The target, an interleukin-18-like protein from Xenopus laevis: MASYHCCPKICLEDEVDGFRLDKFSQPTATNLKNCMQHLLTFVHDVEPFAIFLPDENTEEHQAIFLLHKYRENCQHQNGLAVVFSKCSDNKMYVLCSSSCGEISFKEREIPNNIQSQASECIFYQRTFSDGSSSLRFESSVKKNFYLACEETESFQKLILKYCPPGNLDETIAMYISILPNYK

The starting binder, a nanobody: QVQLVESGGGLVQAGGSLRLSCAASGNIHGIIAWGWYRQTPGSQRELVATIQPGTKNNAGNTNYVDSVKGRFTISGDNAKNTVYLQMSSLKPEDTAVYYCNLVLYEPGESKIERYWGQGTQVTVSS

In silico complex, binder last:
């Protein structure tokens, strides 16, 4: 650990381990919908991905994602840190964002500790400042970029989208439903 | 009814190049992804490359198996309902039957469908 005298601002960040899985919070089974009320649907075919589809076009199991809460170890709190995962075919996939603006599901275990100030699997859960109960999820590795939907010919694509502070962009609005009886 | 036809395979010397094409015909709506897979006798079909087509506001995503990164390039032509695999610096271990794969969302059927071509042989000689 760097001493306080190395660099005051850098030393504050260097004094913490990044993120720790919140052991007092069980992972939550959820459905996630976009502004069109289309349901995030996991499609696993050798290379996993997810798209938004209407409820009637989605099998129930394809739409269940686990939300894991993390605590930041840093004194400088950036918000509620979460990880999304999907279990499919006895494998665990984690939703990740890159600094290049890409979204992917990567096969990996849910880590107890993340020793970095930012991680491709960490999103910050924030309110959508229009007075609604909707949420937005900001990438920890690409500031001001959020999970969003984008229309294609027949479905809506999950993307990472820039939204400057103060703007209201409904395509970054996400609606989470808790599934308390899911085993 | 959707049909996929691969073409462009053949015999090539190591270090050579080939371009595979796969044309889709029928009622093509809601393309989610194209893929190229390959298979040798006695083995499971393996992923080579995938492409999720881009939109007006987002570039498409590509992914490659490690053994072909930097040598193969997947691309699409939306106007022709066609996907390509440009293969360069070919090695004998690239010898296989190559299959294209199309993943569609079928709104009229309210489901995701997967289609496979018949395959095209690629043989890379020493």
């Amino acid at each position: 650990m760097a001493s306080y005298h190395c660099c005051p601002k850098i030393c504050l960040e260097d004094e913490v381990d990044g993120f720790r899985l919140d052991k007092f919070s069980q992972p939550t089974a959820t459905n996630l919908k976009n502004c069109m009320q289309h349901l995030l649907t996991f499609v696993h075919d050798v290379e996993p991905f997810a798209i938004f589809l209407p409820d009637e076009n989605t099998e129930e199991h394809q739409a269940i994602f686990l939300l894991h809460k993390y605590r930041e170890n840093c004194q400088h709190q950036n918000g509620l840190a979460v990880v999304f995962s999907k279990c499919s075919d006895n494998k665990m996939y984690v939703l990740c964002s890159s600094s290049c603006g890409e979204i992917s599901f990567k096969e990996r275990e849910i880590p107890n500790n993340i020793q970095s100030q930012a991680s491709e699997c960490i999103f910050y859960q924030r309110t959508f400042s229009d007075g609604s109960s909707s949420l937005r999820f900001e990438s920890s590795v690409k500031k001001n970029f959020y999970l969003a939907c984008e229309e294609t010919e027949s479905f809506q694509k999950l993307i990472l989208k820039y939204c400057p502070p103060g703007n209201l962009d409904e395509t970054i609005a996400m609606y989470i439903s808790i599934l308390p009886n899911y085993k | 009814q959707v049909q996929l036809v691969e073409s462009g395979g053949g015999l090539v010397q190591a270090g050579g190049s080939l371009r595979l094409s796969c044309a889709a015909s029928g009622n093509i709506h809601g393309i989610i992804a194209w893929g190229w897979y390959r298979q040798t006798p006695g083995s499971q079909r393996e992923l080579v490359a995938t492409i999720q087509p881009g939109t007006k506001n987002n570039a498409g995503n590509t992914n490659y198996v490690d053994s072909v990164k930097g040598r193969f390039t997947i691309s699409g032509d939306n106007a022709k309902n066609t996907v390509y695999l440009q293969m360069s610096s070919l090695k004998p271990e690239d010898t296989a039957v190559y299959y294209c794969n199309l993943v569609l969302y079928e709104p009229g059927e309210s489901k995701i469908e997967r289609y496979w071509g018949q395959g095209t042989q690629v043989t890379v000689s020493s």

The site combines hydrophobic and acidic residues. Binder I32 rests against target F49, I51 and F155, and binder I112 against target V43 and L53, while target D45, E47 and E150 offer polar partners. Numbering runs sequentially along each chain, without an antibody scheme. All structures and binding outcomes here are computed, not measured.

Q: Does A59I, in CDR2, weaken predicted binding?

A: No, binding looks unaffected. Alanine only grazes target K157, and the larger isoleucine finds no lasting partner. Alanine stays.

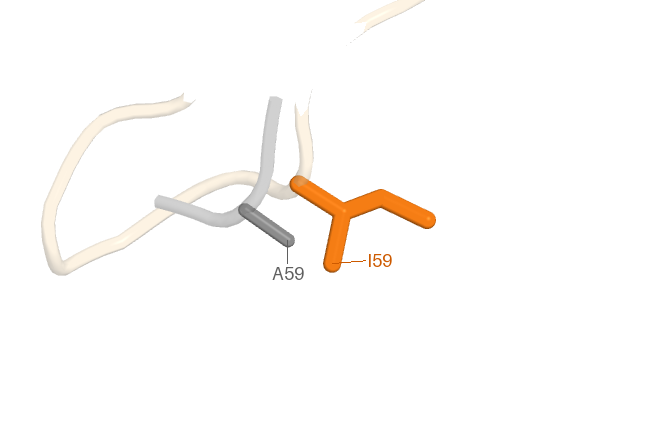
A59I, with the old side chain gray and the new orange; target residues, blue in close-ups, are too distant to appear here. Only one of the repeated predictions is pictured each time, with dashes for its possible hydrogen bonds; the discussion ignores those that don't recur across predictions.

Q: Would adopting I31L+Y105R+S110D, in CDR1 and CDR3, improve predicted binding?

A: No, it is a large setback. Originally, binder Y105 lies against target L53, N57 and S154, binder Y105 and S110 hydrogen-bond to target N57, and binder I31 skims target F155. The candidate cannot be placed reliably, so its contacts offer no explanation.

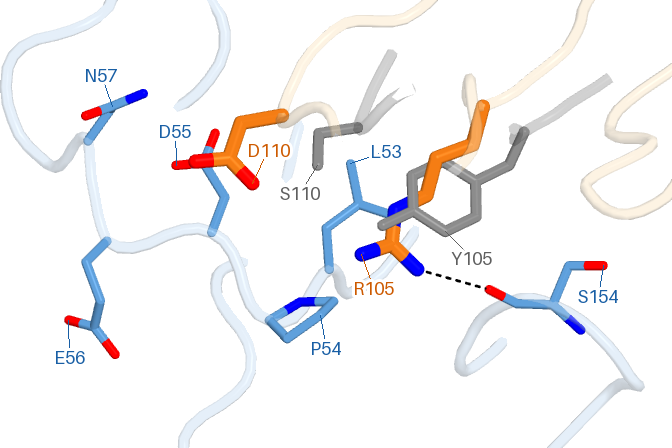
Y105R and S110D beside target L53, N57 and S154.

Q: Is predicted binding enhanced by N58R, in CDR2?

A: Yes, it is enhanced. Asparagine hardly reaches target E150 and I159, whereas arginine settles against I159, probably thanks to its longer side chain. N58R is carried forward.

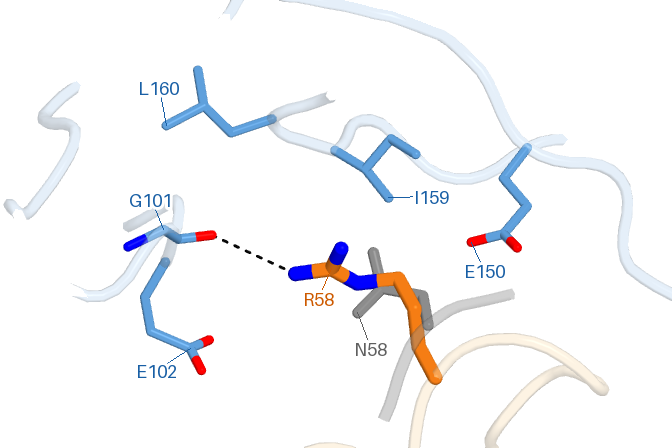
N58R near target E150, I159 and L160.

Q: Should we expect S110G, in CDR3, to leave binding intact or change it?

A: Expect a change for the worse. A faint contact with target D55 gives way to one with target N57, while binder Y105 leaves target P54 for N57 and S154, gaining a hydrogen bond. These contacts do not explain the decline.

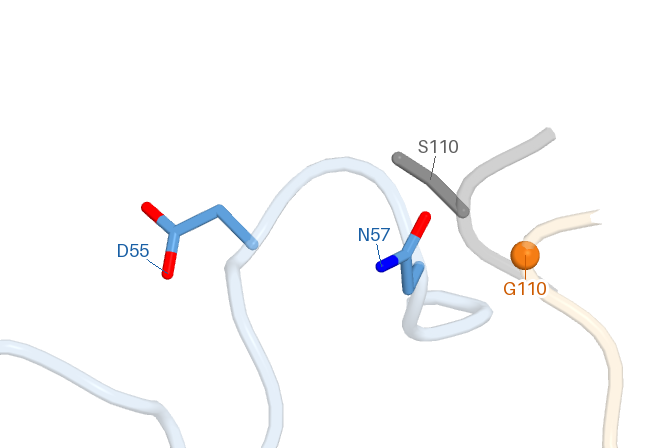
S110G with target D55 and N57.

Q: What do you predict for target engagement with H29R+P53A+N101P, one edit in each CDR?

A: Probably stronger engagement. Binder R29 now meets target E153, a suitable charge match, and binder P101 meets hydrophobic target V46. Binder A53 keeps the backbone hydrogen bond to target K157, and binder Y37 and Q52 gain hydrogen bonds to the target's V46 backbone and E47, respectively. No single edit can claim the credit, and all three are kept.

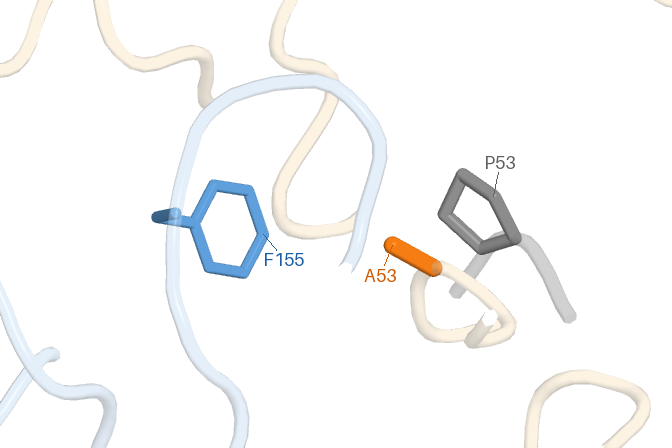
P53A beside target F155.

Q: Does I32L+G54T+S110N, again spanning the CDRs, weaken modelled binding?

A: Yes, it does. Binder L32 retains target F49, I51 and F155 and adds V43, binder N110 reaches target N57, and position 54 still only brushes target T152. However, binder I112 loses target L53, which may outweigh the additions.

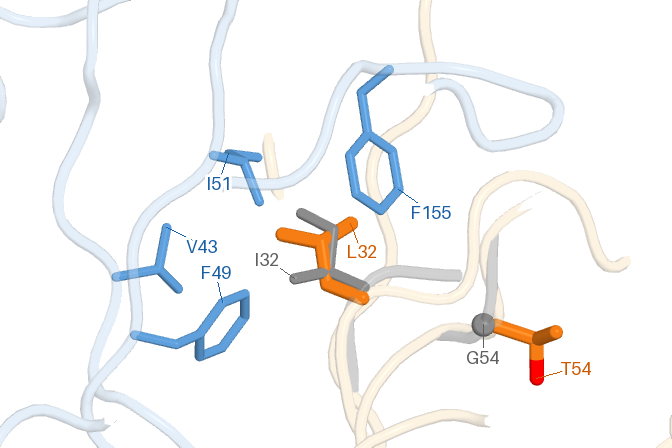
I32L and G54T with target V43, F49, I51 and F155.

Q: Would swapping the best design so far for its R29S variant improve predicted binding?

A: No, it is a lateral change. This CDR1 position gives up target E153 for a glancing contact with target S154, suggesting that the charge match is dispensable. Arginine stays.

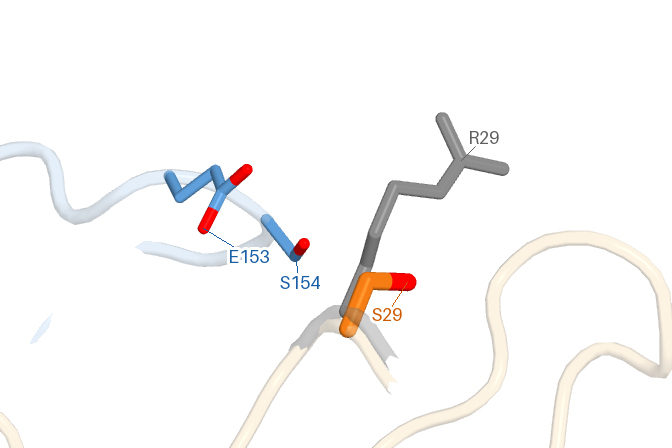
R29S near target E153 and S154.

Q: Is modelled binding enhanced by I32L+A53L+Y105V, across all three CDRs?

A: No, it is greatly diminished. Binder L32 keeps its hydrophobic partners, and V105 trades target L53 for F155 and a backbone hydrogen bond to target S154. In CDR2, binder positions 52 and 53 lose their hydrogen bonds to target K157, and binder T55 loses contact with it too. That loosened grip is a plausible cause.

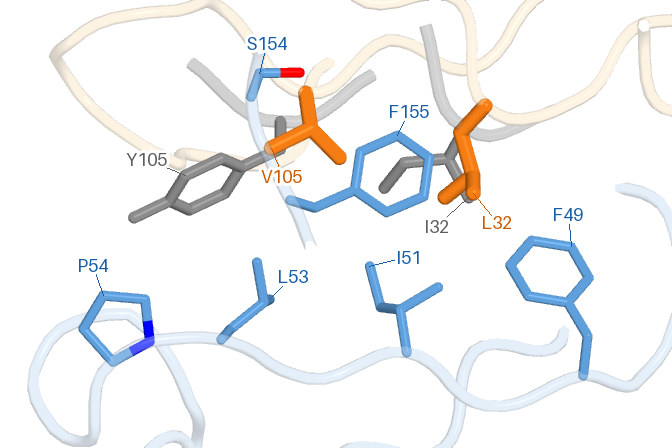
Y105V and I32L among target F49, I51, L53, S154 and F155.

Q: Should we expect R58H+P101N+S110G, in CDR2 and CDR3, to preserve binding or alter it?

A: Expect it to worsen. By now binder R58 forms a salt bridge with target E150, lies along I159 and hydrogen-bonds to the L160 backbone. Histidine, shorter and mostly neutral, scarcely reaches that patch. Binder N101 also has little hold on target V46, and G110 merely skims target N57, so the blame may be shared.

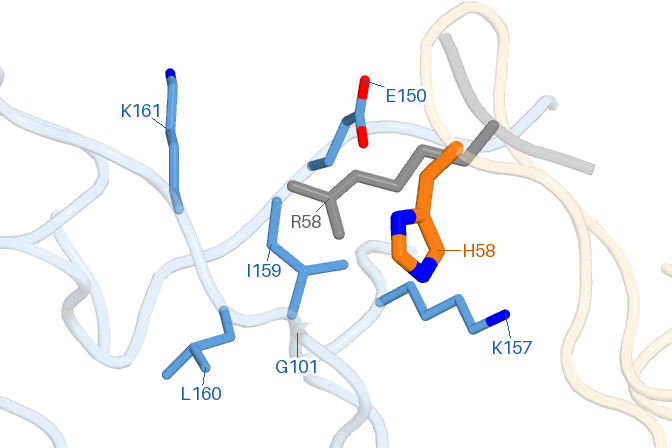
R58H with target E150, I159 and L160.

Q: What consequence do you predict for T55H, in CDR2?

A: Probably much weaker engagement. Threonine hydrogen-bonds to target E150 and nestles against E150 and K157; histidine only leans on E150. Binder Q52 also loses target K157, and binder K56 loses its backbone bond to target E151. The ring seems too bulky for this spot.

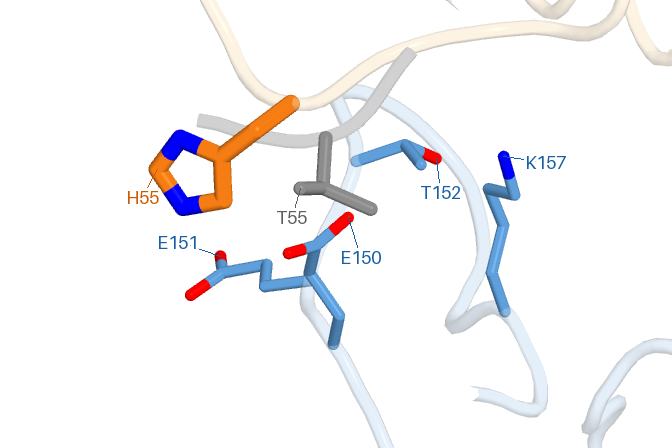
T55H among target E150, E151, T152 and K157.

Q: Does G30N+I32V+T50R, in CDR1 and CDR2, weaken predicted binding?

A: Yes, severely. Binder position 30 still hydrogen-bonds to target S154, and V32 retains its hydrophobic partners. Binder T50 touches target V46 and hydrogen-bonds to E47, whereas arginine bonds to the E47 backbone and leaves V46 for F49. Binder Y37 and Q52 lose their hydrogen bonds to this target loop, so crowding by arginine may contribute.

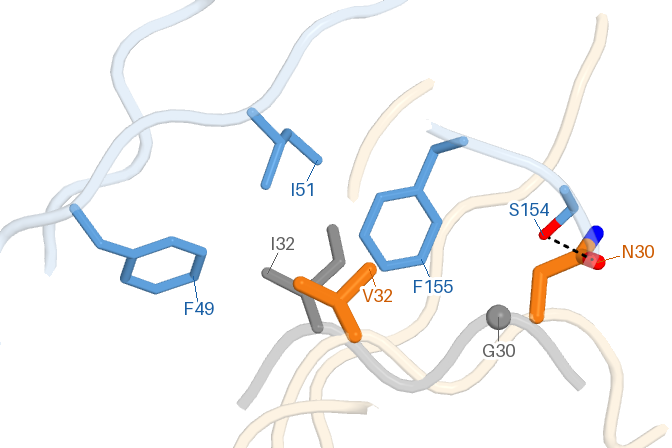
I32V and G30N with target F49, I51, S154 and F155.

Q: Would adopting K56R, in CDR2, improve on the best design so far?

A: No, the prediction is about level. Arginine adds a salt bridge to target E151 while keeping the backbone-to-backbone hydrogen bond. The new charge pair may only repay the cost of shedding water. Lysine stays.

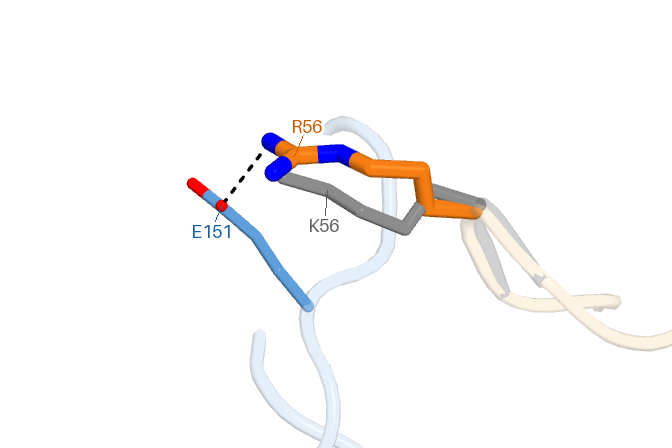
K56R beside target E151.

Q: Is computed binding enhanced by I112G, in CDR3?

A: No, it falls sharply. Isoleucine covers target L53, while glycine, lacking a side chain, just grazes target D45. Binder A33, Y37 and P101 also lose contacts with target V46, suggesting that this hydrophobic anchor steadies a wider area.

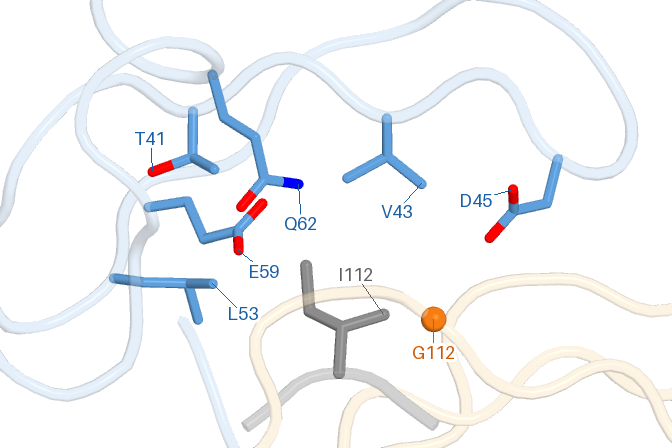
I112G near target V43, D45 and L53.

Q: Should we expect Y105V alone to leave binding intact or change it?

A: Expect it to stay intact. Valine keeps this CDR3 position against target L53, adds F155 and makes a backbone hydrogen bond to target S154, though binder K56 loses its bond to target E151. The earlier drop with I32L+A53L+Y105V therefore probably involves the other edits. Tyrosine stays.

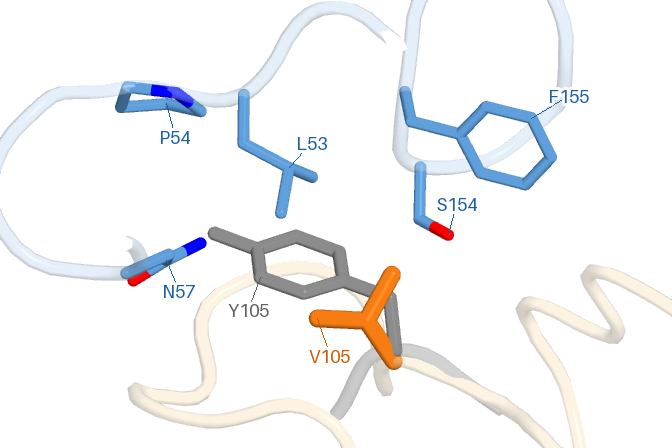
Y105V with target L53, S154 and F155.

Q: What do you predict for T50N+R58L+Y105K, in CDR2 and CDR3?

A: Probably far weaker engagement. The edits replace the binder's partners for target V46 and E47, for E150, I159 and L160, and for L53 and S154, all at once. No trustworthy arrangement of the complex emerges, so we cannot say which change matters most.

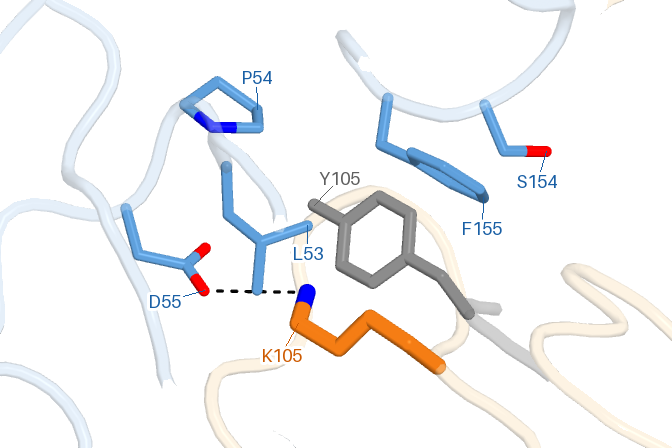
Y105K beside target L53, S154 and F155.

Q: Does G54S+L104I+S110G, in CDR2 and CDR3, weaken predicted binding?

A: No, it strengthens it, and all three edits are kept. Binder position 54 still skims target T152, position 104 still lacks a stable partner, and G110 only brushes target N57. Elsewhere, binder Q52 gains target F49 and binder N61 gains target E102, while binder A33 loses F49. The benefit may be indirect, through loop shape. Since S110G alone was unfavorable earlier, context appears to matter.

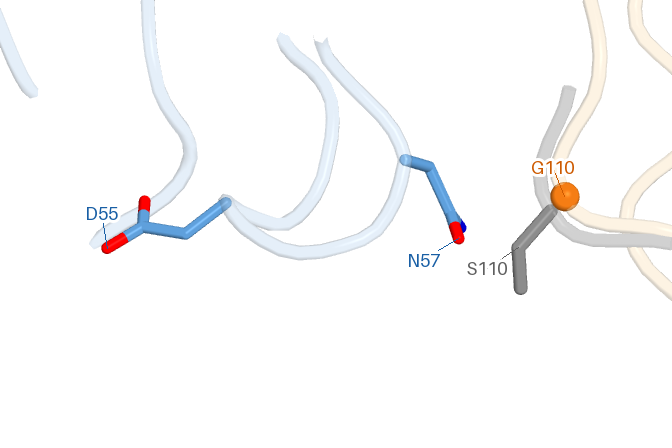
S110G near target D55 and N57.

Q: Would swapping the best design so far for its T55E variant improve modelled binding?

A: No, it is a major setback. This CDR2 position loses its hydrogen bond to target E150 and its fit against E150, E151 and K157, resting on target T152 instead. Neighboring hydrogen bonds to target E151 and K157 also vanish. As with histidine, size is a likely problem, perhaps compounded by repulsion from the target's glutamates.

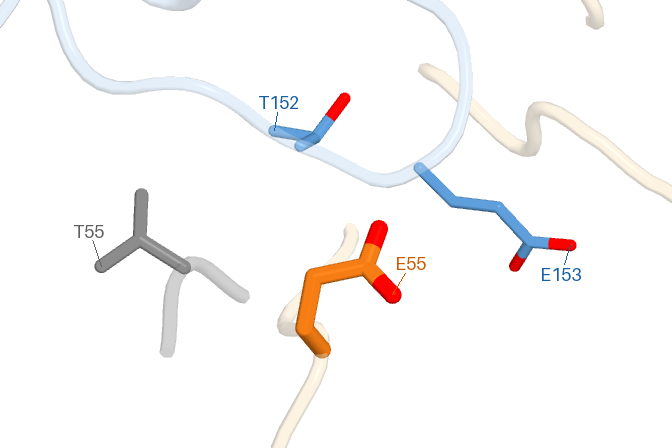
T55E, with the old binder laid onto the new pose, near target T152 and E153.

The best design overall carries H29R+P53A+G54S+N58R+N101P+L104I+S110G and is predicted to bind far better than the start.

Its sequence: QVQLVESGGGLVQAGGSLRLSCAASGNIRGIIAWGWYRQTPGSQRELVATIQASTKNRAGNTNYVDSVKGRFTISGDNAKNTVYLQMSSLKPEDTAVYYCPLVIYEPGEGKIERYWGQGTQVTVSS

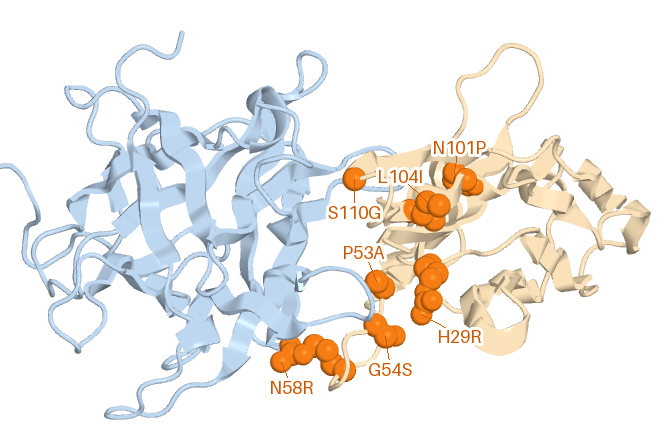
The whole final complex, with the target pale blue, the binder pale orange and side chains that differ from the start as orange spheres.

What, then, does this target want? Around target E150, E151 and K157, the predictions favor a closely fitted CDR2: a small hydrogen-bonding threonine at binder position 55, glutamine at 52, and undisturbed backbone bonds from 53 and 56. At binder position 58 they favor a long, positive arginine that reaches target E150, I159 and L160.

On the hydrophobic surface, they favor binder I112 against target V43 and L53, and retain binder I32 against target F49, I51 and F155. Compact binder residues A33, T50, P101 and V103 surround target V46, and binder R114 pairs with target D45. There is latitude elsewhere in the binder: tyrosine or valine serves at 105, arginine or serine at 29, and lysine or arginine at 56.

The predictions argue against larger side chains at binder position 55 and against stripping the side chain from 112. Bulk at 50 or 53 and replacements at 32 are also suspect, though seen only alongside other edits. An extra contact is no guarantee of a predicted gain, particularly when neighboring contacts are lost.